# Shaping a minibinder against the quinol monooxygenase YgiN

An arginine, flanked by a leucine and a proline, stands out in an otherwise nonpolar stretch of loop on YgiN, a quinol monooxygenase from Pseudomonadota. This loop and the helical surface beside it formed the site for an 89-residue minibinder.

Target sequence: MKITRHRYTVKPAFVEQNRQNLAEFIAALAATSTPGLSYRVFLEEDGQTFLHLVTSEDDPSAVITGLPSFKKFQSELLASAPVLRPDQVSMSLIATSGESFR

Starting binder: GIVPEGEVVMFKVAVVEDGEEVEYKVILKRYEGEYFIYAWTDNSFAKYFEVTEELAKKVFKFFEKNKKISKEEMDEILEILKKENERLN

Predicted structure:
């Protein structure tokens, strides 16, 4: 199981567009019914910082990059000149209180 | 400079491999005095590079004039960007 976090901050004017693009992307991803893939997106309290938490059993790259809605999301995000440089952090689950976000 | 602070410049570059063209999008961004390059195709995640102003200027000038290049030329550019990012980080 691979767990990845992506985090970035967008300019205020792009927040609503990013939310819409993500809604379309996540809906399309859910429709693929990819086993062992969980993709959750959070908006932090500042209203501008997005955090993606991705858990996958297999490499999801081909599924994700094959979605037109992902291509639109990535292209528009990068063209918006995000203020916080995006980073990707690999993580390990070390403890849980018994809930699963599968 | 070639990119105003907080803005982006985007190039669409045709990359030729075995007679096929693949479009790359290359974005040059300046933020808080630092320079960043992102490169991707329709079928890939974006690759990210932190670079010096000197290299950013060279990349800008190259793609300003070259809208169609070979796969070998693009791979060479991406390797240069990768090495610079590794050197800075």
């Amino acid at each position: 199981m691979k767990i990845t976090r992506h985090r970035y901050t967008v300019k205020p004017a792009f927040v609503e567009q990013n939310r819409q693009n993500l809604a379309e992307f996540i809906a399309a991803l859910a429709a693929t019914s990819t086993p062992g893939l969980s993709y959750r997106v959070f908006l932090e309290e500042d209203g501008q910082t997005f955090l993606h938490l991705v858990t996958s059993e297999d490499d999801p790259s081909a599924v994700i990059t094959g979605l037109p809605s992902f291509k639109k999301f990535q292209s528009e995000l990068l063209a918006s000149a995000p203020v916080l440089r995006p980073d990707q952090v690999s993580m390990s689950l070390i403890a849980t209180s018994g809930e699963s976000f599968r | 400079g070639i990119v105003p602070e907080g803005e982006v410049v985007m190039f669409k570059v045709a990359v030729v491999e075995d007679g096929e063209e693949v479009e790359y999008k290359v974005i040059l961004k300046r933020y808080e005095g630092e320079y960043f390059i992102y490169a991707w195709t329709d079928n890939s995640f974006a690759k990210y590079f932190e670079v010096t102003e000197e290299l950013a200027k060279k990349v800008f000038k190259f793609f300003e004039k070259n809208k169609k290049i070979s796969k070998e030329e693009m791979d060479e550019i991406l390797e240069i960007l990768k090495k610079e990012n590794e050197r800075l980080n």

Every structure here, and every judgment that binding rose, fell or held steady, came from computation rather than measurement.

In the starting model, the binder's strands met the target from Gln74 to Arg85, while the loop after its third strand reached target helical residues from Ser61 to Gln74. All replacements were in the binder, and each mutant was made from the working design, the best one found up to that point.

## 1. V8N

Val8, on the binder's first strand, rested against target Ala81. Replacing it with asparagine gave a predicted gain, and this mutant became the working design. Asn8 hydrogen-bonded to the backbone of target Ala79. Binder Lys29 left target Ala81's side chain and bonded to the target backbone at Leu78, while binder Tyr38 did so at Leu84. A small amide probably suited this spot because it could engage exposed backbone, which valine's side chain cannot.

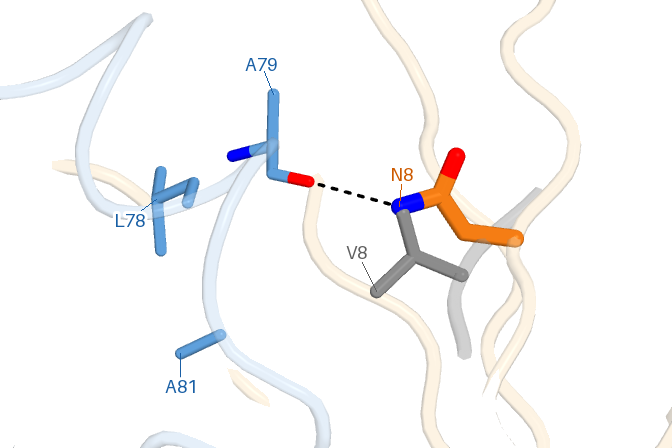
V8N beside target Leu78, Ala79 and Ala81, with the old side chain in gray, the new one in orange and target residues in blue. In every panel, a dashed line is a polar contact in that particular model; the text goes by what most predictions agree on, which may be fewer bonds.

## 2. W40L + N43L + F45I + N89W

Trp40, on the third strand, lay against target Ser75 and Leu78. In the following loop, Asn43 made a backbone hydrogen bond to target Thr65, and Phe45 nestled among target Ser61, Ile64, Thr65 and Phe70. The terminal Asn89 grazed target Arg85. Predicted binding was far weaker, and the binder could not be placed reliably. Removing two aromatic rings plausibly cost much buried surface, although no replacement was tested separately here.

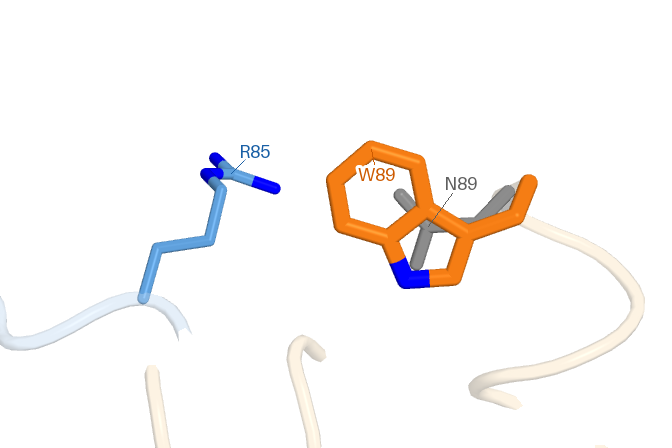
N89W near target Arg85, with the mutant laid onto the working design's pose.

## 3. Y38W

Tyr38, on the third strand, touched target Leu78 and Leu84 and hydrogen-bonded to the latter's backbone. Tryptophan left predicted binding about the same, so tyrosine stayed. The larger ring kept target Leu78 and reached Pro86 in place of Leu84, apparently an even exchange.

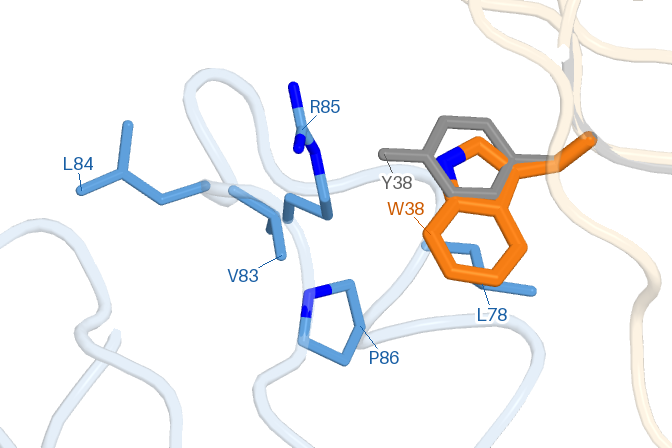
Y38W among target Leu78, Leu84 and Pro86.

## 4. K29H + D42Q + N43Q + F45W

Lys29, on the second strand, bonded to the target backbone at Leu78 and Ala81. In the binder's loop, Asp42 touched target Lys71, Asn43 bonded to target Thr65, and Phe45 occupied the patch around target Ile64 and Phe70. A large predicted loss followed, with no dependable model of the complex. Tryptophan may have been too bulky for that patch, but the other replacements could also have contributed.

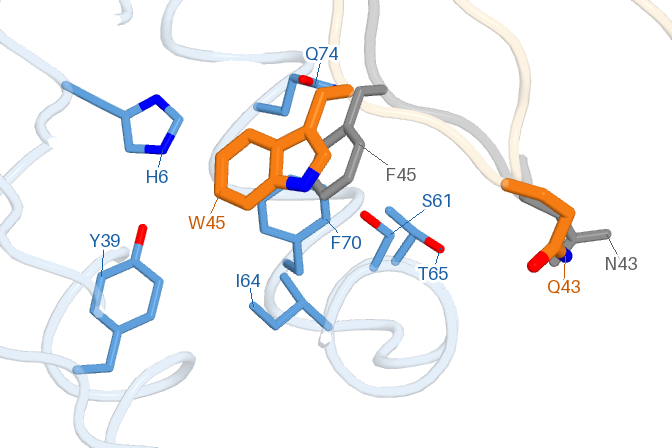
F45W and N43Q with target Ser61, Ile64, Thr65 and Phe70.

## 5. K29R + F45V + A46M + K67E

Lys29 bonded to the target backbone, Phe45 covered the helical patch, and Ala46 made a backbone hydrogen bond to target Gln74. Binder Lys67, in a loop, had no lasting contact. This mutant was predicted to bind far more weakly, and its position was uncertain. Valine probably covered too little of the patch, though its effect could not be separated from the rest.

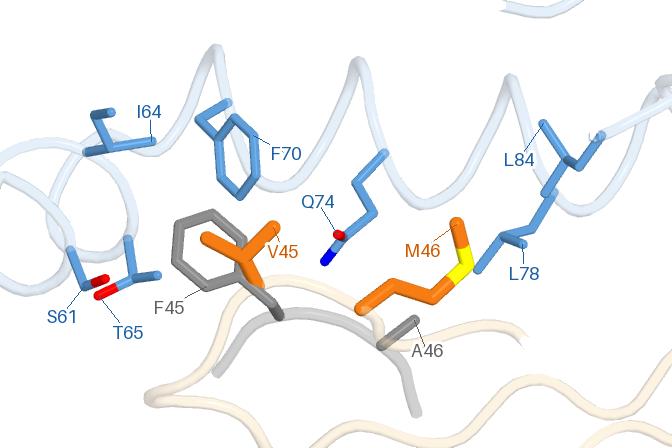
F45V and A46M with target Ile64, Phe70, Gln74 and Leu78.

## 6. E50Q

Glu50, on the fourth strand, formed a salt bridge with target Arg85. The neutral amide made no appreciable difference to predicted binding and was not kept. Gln50 only brushed the arginine, suggesting that this salt bridge was worth little, as is common for charge pairs exposed to water.

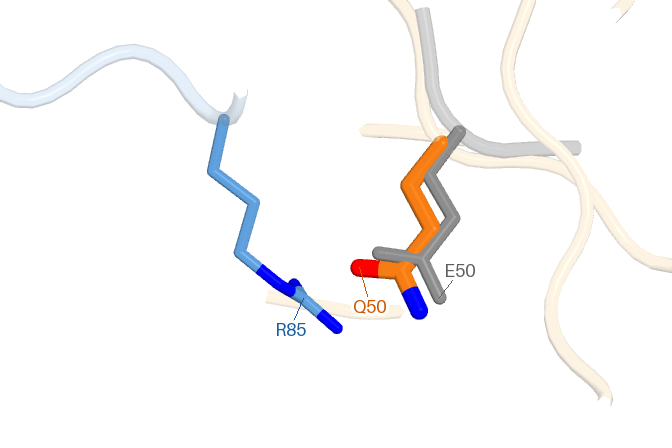
E50Q beside target Arg85.

## 7. F36Y

Phe36, on the third strand, leaned on target Val83. Adding a hydroxyl weakened predicted binding. Tyr36 lay against target Arg85 and hydrogen-bonded to it, while binder Lys29 and Tyr38 lost their bonds to target Leu78 and Leu84, respectively. The hydroxyl may have drawn the ring away from a nonpolar partner, a reminder that a new hydrogen bond need not be a net benefit.

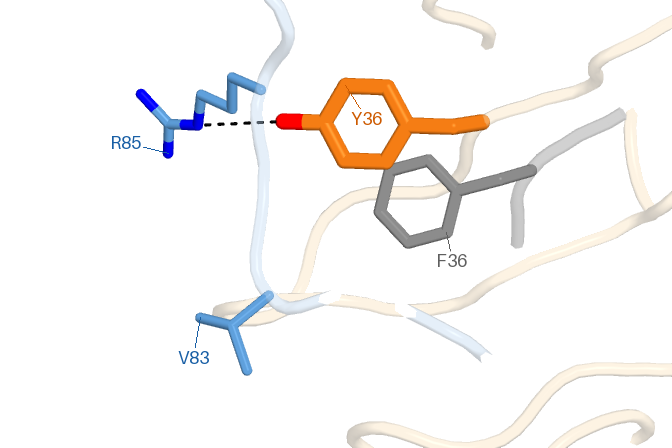
F36Y with target Val83 and Arg85.

## 8. F45H

Phe45 reached from the binder's loop to target Ser61, Ile64, Thr65 and Phe70. Histidine alone caused a large predicted loss and left no trustworthy pose. Its ring is aromatic but smaller and much more polar, so the target's isoleucine and phenylalanine probably needed a well-fitted hydrophobic partner. Losing Phe45 might therefore have been enough to explain the earlier mutants that lacked it.

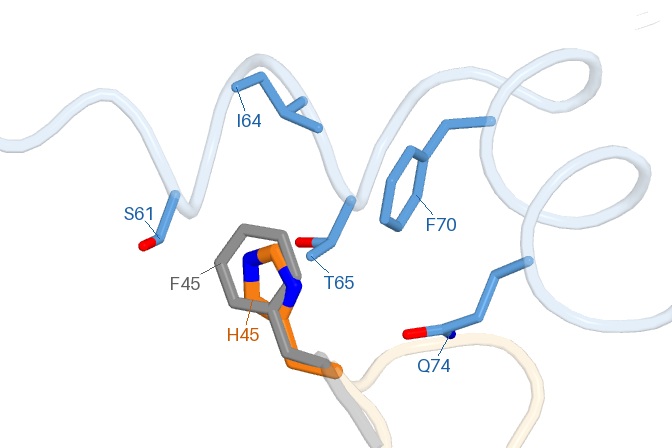
F45H facing target Ser61, Ile64, Thr65 and Phe70.

## 9. Y38F

Tyr38 set its ring against target Leu78 and Leu84 and offered its hydroxyl to the Leu84 backbone. With phenylalanine, predicted binding was essentially unchanged, and the working design stayed as it was. Phe38 still touched both leucines. Together with Y38W, this suggested that aromatic packing mattered more here than the hydrogen bond.

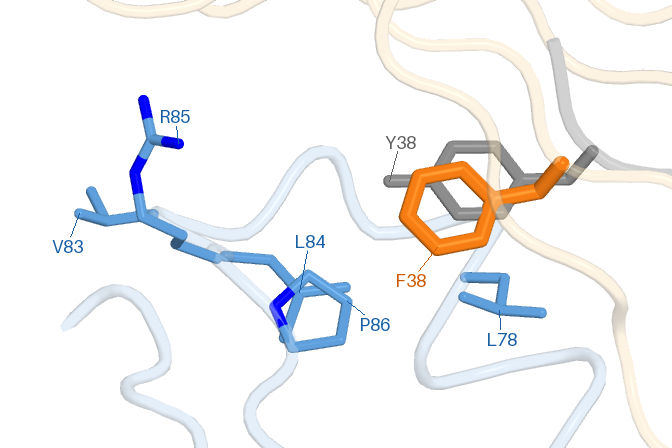
Y38F with target Leu78, Leu84 and neighboring loop residues.

## 10. K29F + W40N + D42E + F45N

Lys29 bonded to the target backbone and Asp42 touched target Lys71, while Trp40 and Phe45 covered helical surface around target Leu78 and Phe70. The predicted loss was large, and no reliable arrangement emerged. Small polar asparagines were probably poor substitutes for the two rings, although all four replacements shared the result.

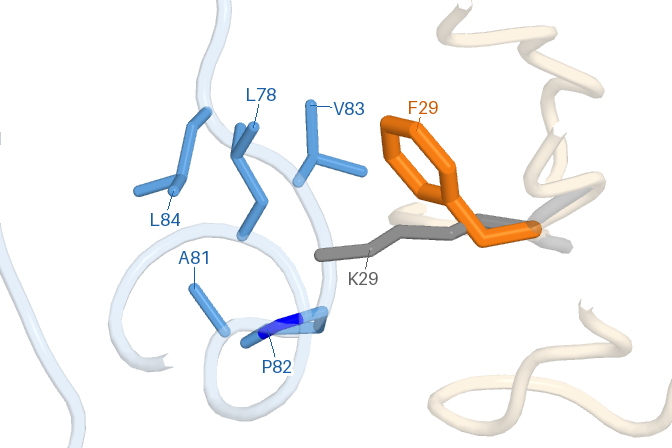
K29F near target Leu78, Ala81 and Pro82, superimposed on the working design's pose.

## 11. Y31V + D42W + F45M + A46E

Tyr31, on the second strand, contacted target Pro82 and Val83. Binder Asp42, Phe45 and Ala46 met target Lys71, the helical patch and Gln74, respectively. Predicted binding fell sharply, with no credible pose to inspect. Methionine is hydrophobic but lacks a flat, rigid ring, which offered one possible explanation among several.

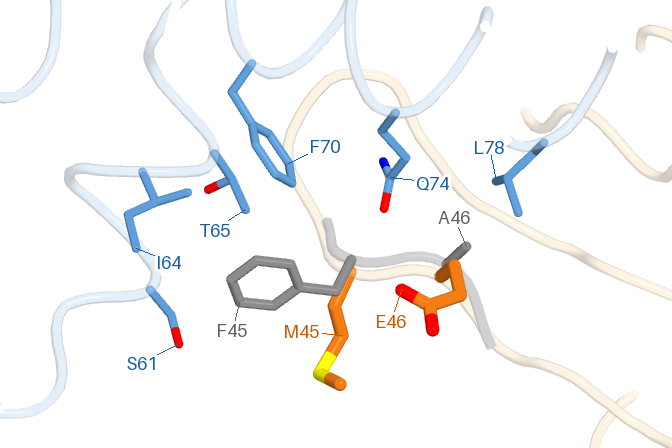
F45M and A46E near target Ile64, Phe70 and Gln74, overlaid on the working design's pose.

## 12. W40L

Trp40 spread its indole over target Ser75 and Leu78. Leucine by itself made predicted binding far weaker, and the complex could no longer be modelled with confidence. Hydrophobic character alone seemed insufficient: this stretch of helix probably needed the broad, flat face of tryptophan.

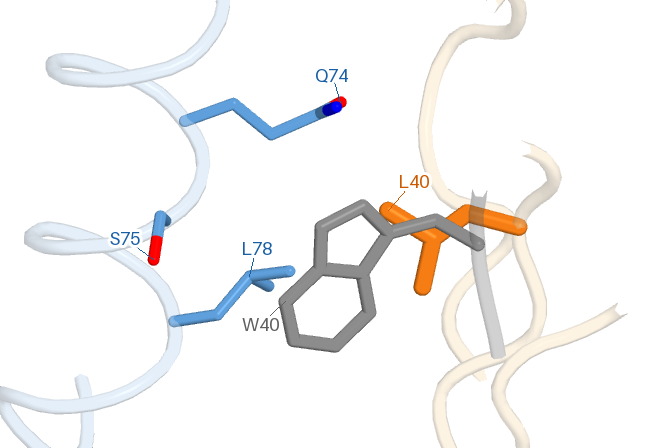
W40L against target Gln74, Ser75 and Leu78.

## 13. I27L + K29R + S44N + N89E

On the second strand, Ile27 touched target Leu78 and Lys29 bonded to the nearby target backbone. Binder Ser44 made a backbone hydrogen bond to target Gln74, and Asn89 skimmed target Arg85. The outcome was a large predicted loss, even though binder Trp40 and Phe45 remained. Without a dependable pose, the contacts could not explain it.

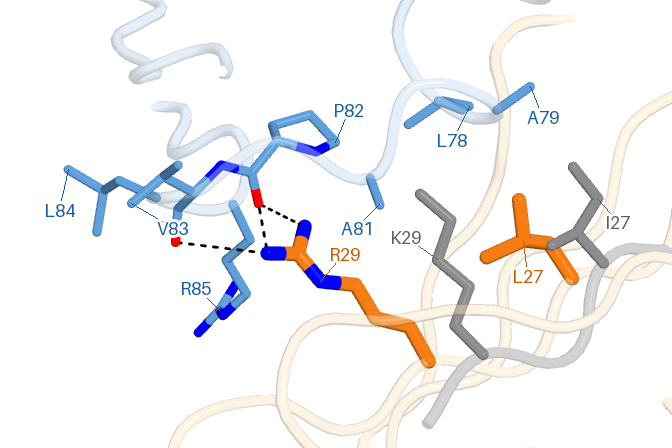
K29R and I27L with target Leu78, Ala81 and Pro82.

## 14. E17D + Y31F + Y48A + N89Q

Tyr31 rested on target Pro82 and Val83. Tyr48, on the binder's fourth strand, lay against target Arg85 and Pro86 and hydrogen-bonded to the arginine. Binder Asn89 hardly reached that arginine, and Glu17, on the first strand, had no regular contact. Predicted binding was stronger, and all four replacements entered the working design.

Phe31 kept target Val83, Ala48 kept target Pro86, and binder Asp17 and Gln89 made no persistent contact. Binder Gly6 gained a backbone bond to target Lys11. Binder Asn8 now touched target Ala81 and bonded to the Leu78 backbone, which binder Lys29 released. Trimming the tyrosines may have let the sheet settle differently, but no single replacement could be credited.

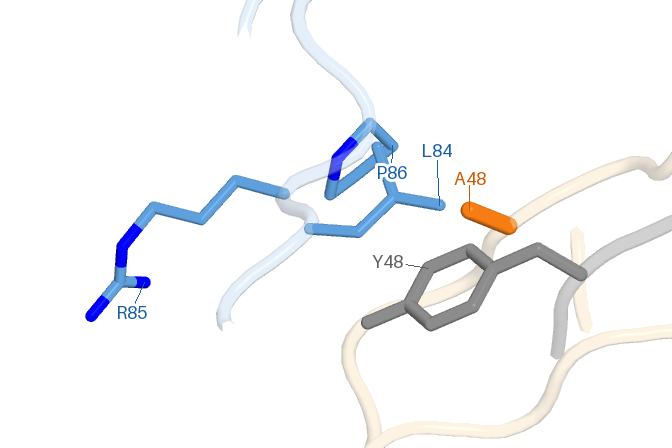
Y48A beside target Leu84, Arg85 and Pro86.

## 15. M10E + E50Q + V59I

Glu50 paired with target Arg85, whereas Met10, on the binder's first strand, and Val59, in its first helix, had no stable target contact. Together the replacements brought a predicted loss. Gln50 still hydrogen-bonded to the arginine and binder Asp42 gained a salt bridge to target Lys71, but the newly acquired contacts of binder Gly6 and Asn8 disappeared. Since E50Q had been neutral in an earlier background, the charge at position 10 was a plausible, unproven source of disturbance to the first strand.

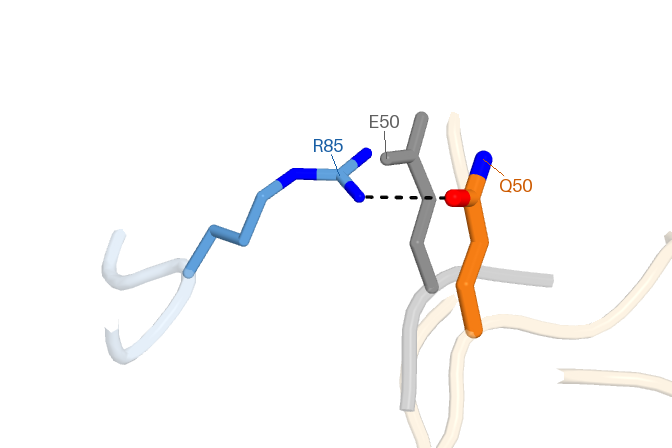
E50Q and target Arg85.

## 16. I27A + K29V + T52S + K68Y

Ile27 touched target Leu78, and Lys29 now lay along target Ala81 and Pro82, bonding to the proline's backbone. Binder Thr52, in a loop, and Lys68, on the fifth strand, lacked consistent contacts. The mutant's predicted binding was weaker. Ala27 fell short of the target and Val29 retained only target Ala81, although binder Tyr38 gained contacts with target Pro82 and binder Asn43 with target Thr65. Reduced packing around target Leu78 may have contributed to the loss.

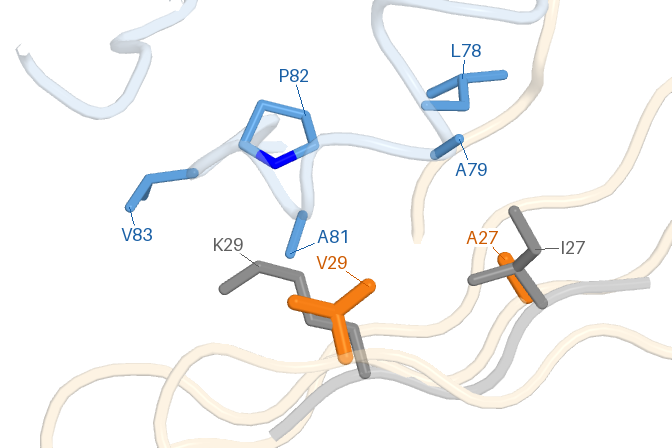
K29V and I27A near target Leu78, Ala81 and Pro82.

## 17. K29A + K57E + V59I

Lys29 contacted target Ala81 and Pro82, while Lys57 and Val59, in the binder's first helix, had no sustained target contact. The result was a large predicted gain, and this mutant became the working design.

None of the three new side chains steadily touched the target. Instead, binder Phe31 extended its packing to target Leu84 and Arg85, and binder Glu32 formed a salt bridge with that arginine as Glu50 lost its own. Binder Asn8 gave up its bond to target Ala79. Removing a long, positive side chain may have let the second strand fit the arginine's loop better. K29A was not isolated, however, and both V59I and a shortened residue 29 had appeared in mutants with predicted losses.

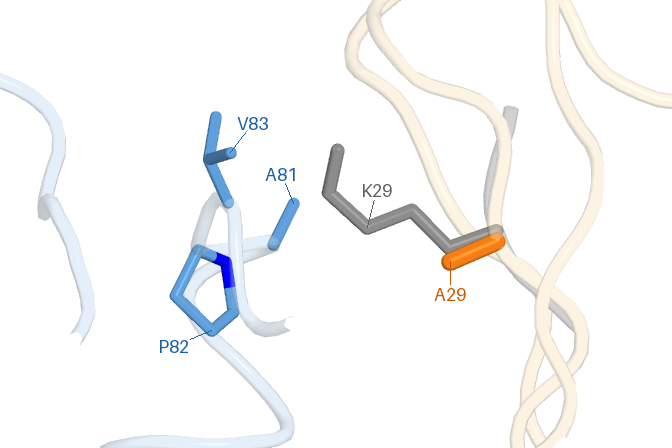
K29A beside target Ala81, Pro82 and Val83.

## 18. I2Y + F45V + A46M

Phe45 sat on the patch around target Ile64 and Phe70, Ala46 made its backbone bond to target Gln74, and Ile2, near the binder's amino terminus, had no steady partner. Predicted binding became far weaker, leaving no well-defined pose. As in mutant 5, which shared F45V + A46M, loss of the phenyl ring was the likeliest cause, though the bulkier methionine could have added to it.

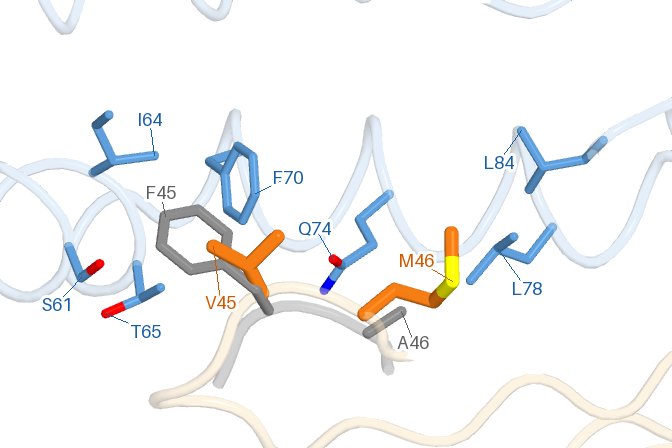
F45V and A46M among target Ile64, Thr65, Phe70 and Gln74.

## What this target wants from a binder

The best design was mutant 17, which carried V8N + E17D + K29A + Y31F + Y48A + K57E + V59I + N89Q. Its predicted binding was far stronger than the starting binder's, and its interface was modelled with confidence.

Final binder: GIVPEGENVMFKVAVVDDGEEVEYKVILARFEGEYFIYAWTDNSFAKAFEVTEELAEKIFKFFEKNKKISKEEMDEILEILKKENERLQ

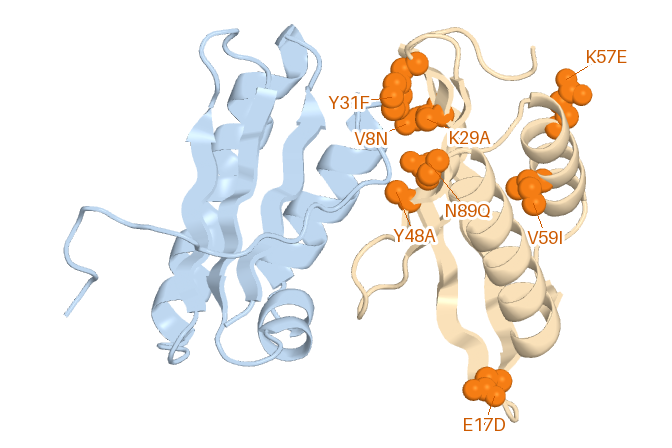
The whole final complex, with the target in pale blue, the binder in pale orange and side chains that differ from the start as orange spheres.

The predictions favored two aromatic anchors on the binder: Phe45 against target Ser61, Ile64, Thr65 and Phe70, and Trp40 across target Gln74, Ser75 and Leu78. Backbone hydrogen bonds from binder Ser44 and Ala46 to target Gln74 accompanied them. Binder Ile27 and an aromatic ring at position 38 added cover over target Leu78, with tyrosine, phenylalanine and tryptophan serving about equally at 38.

Toward the target's loop, the predictions favored asparagine at binder position 8 for bonding to backbone, and phenylalanine over tyrosine at 36. They also favored combinations containing phenylalanine at 31 and alanine at 29 and 48. Target Arg85 ended up paired with binder Glu32 and Glu34, while the salt bridge from binder Glu50 appeared dispensable.

The clearest thing to avoid was replacing either anchor, since every mutant that did so suffered a large predicted loss. Shrinking binder Ile27 or placing a charge at position 10 also looked unfavorable, though only in combination with other replacements.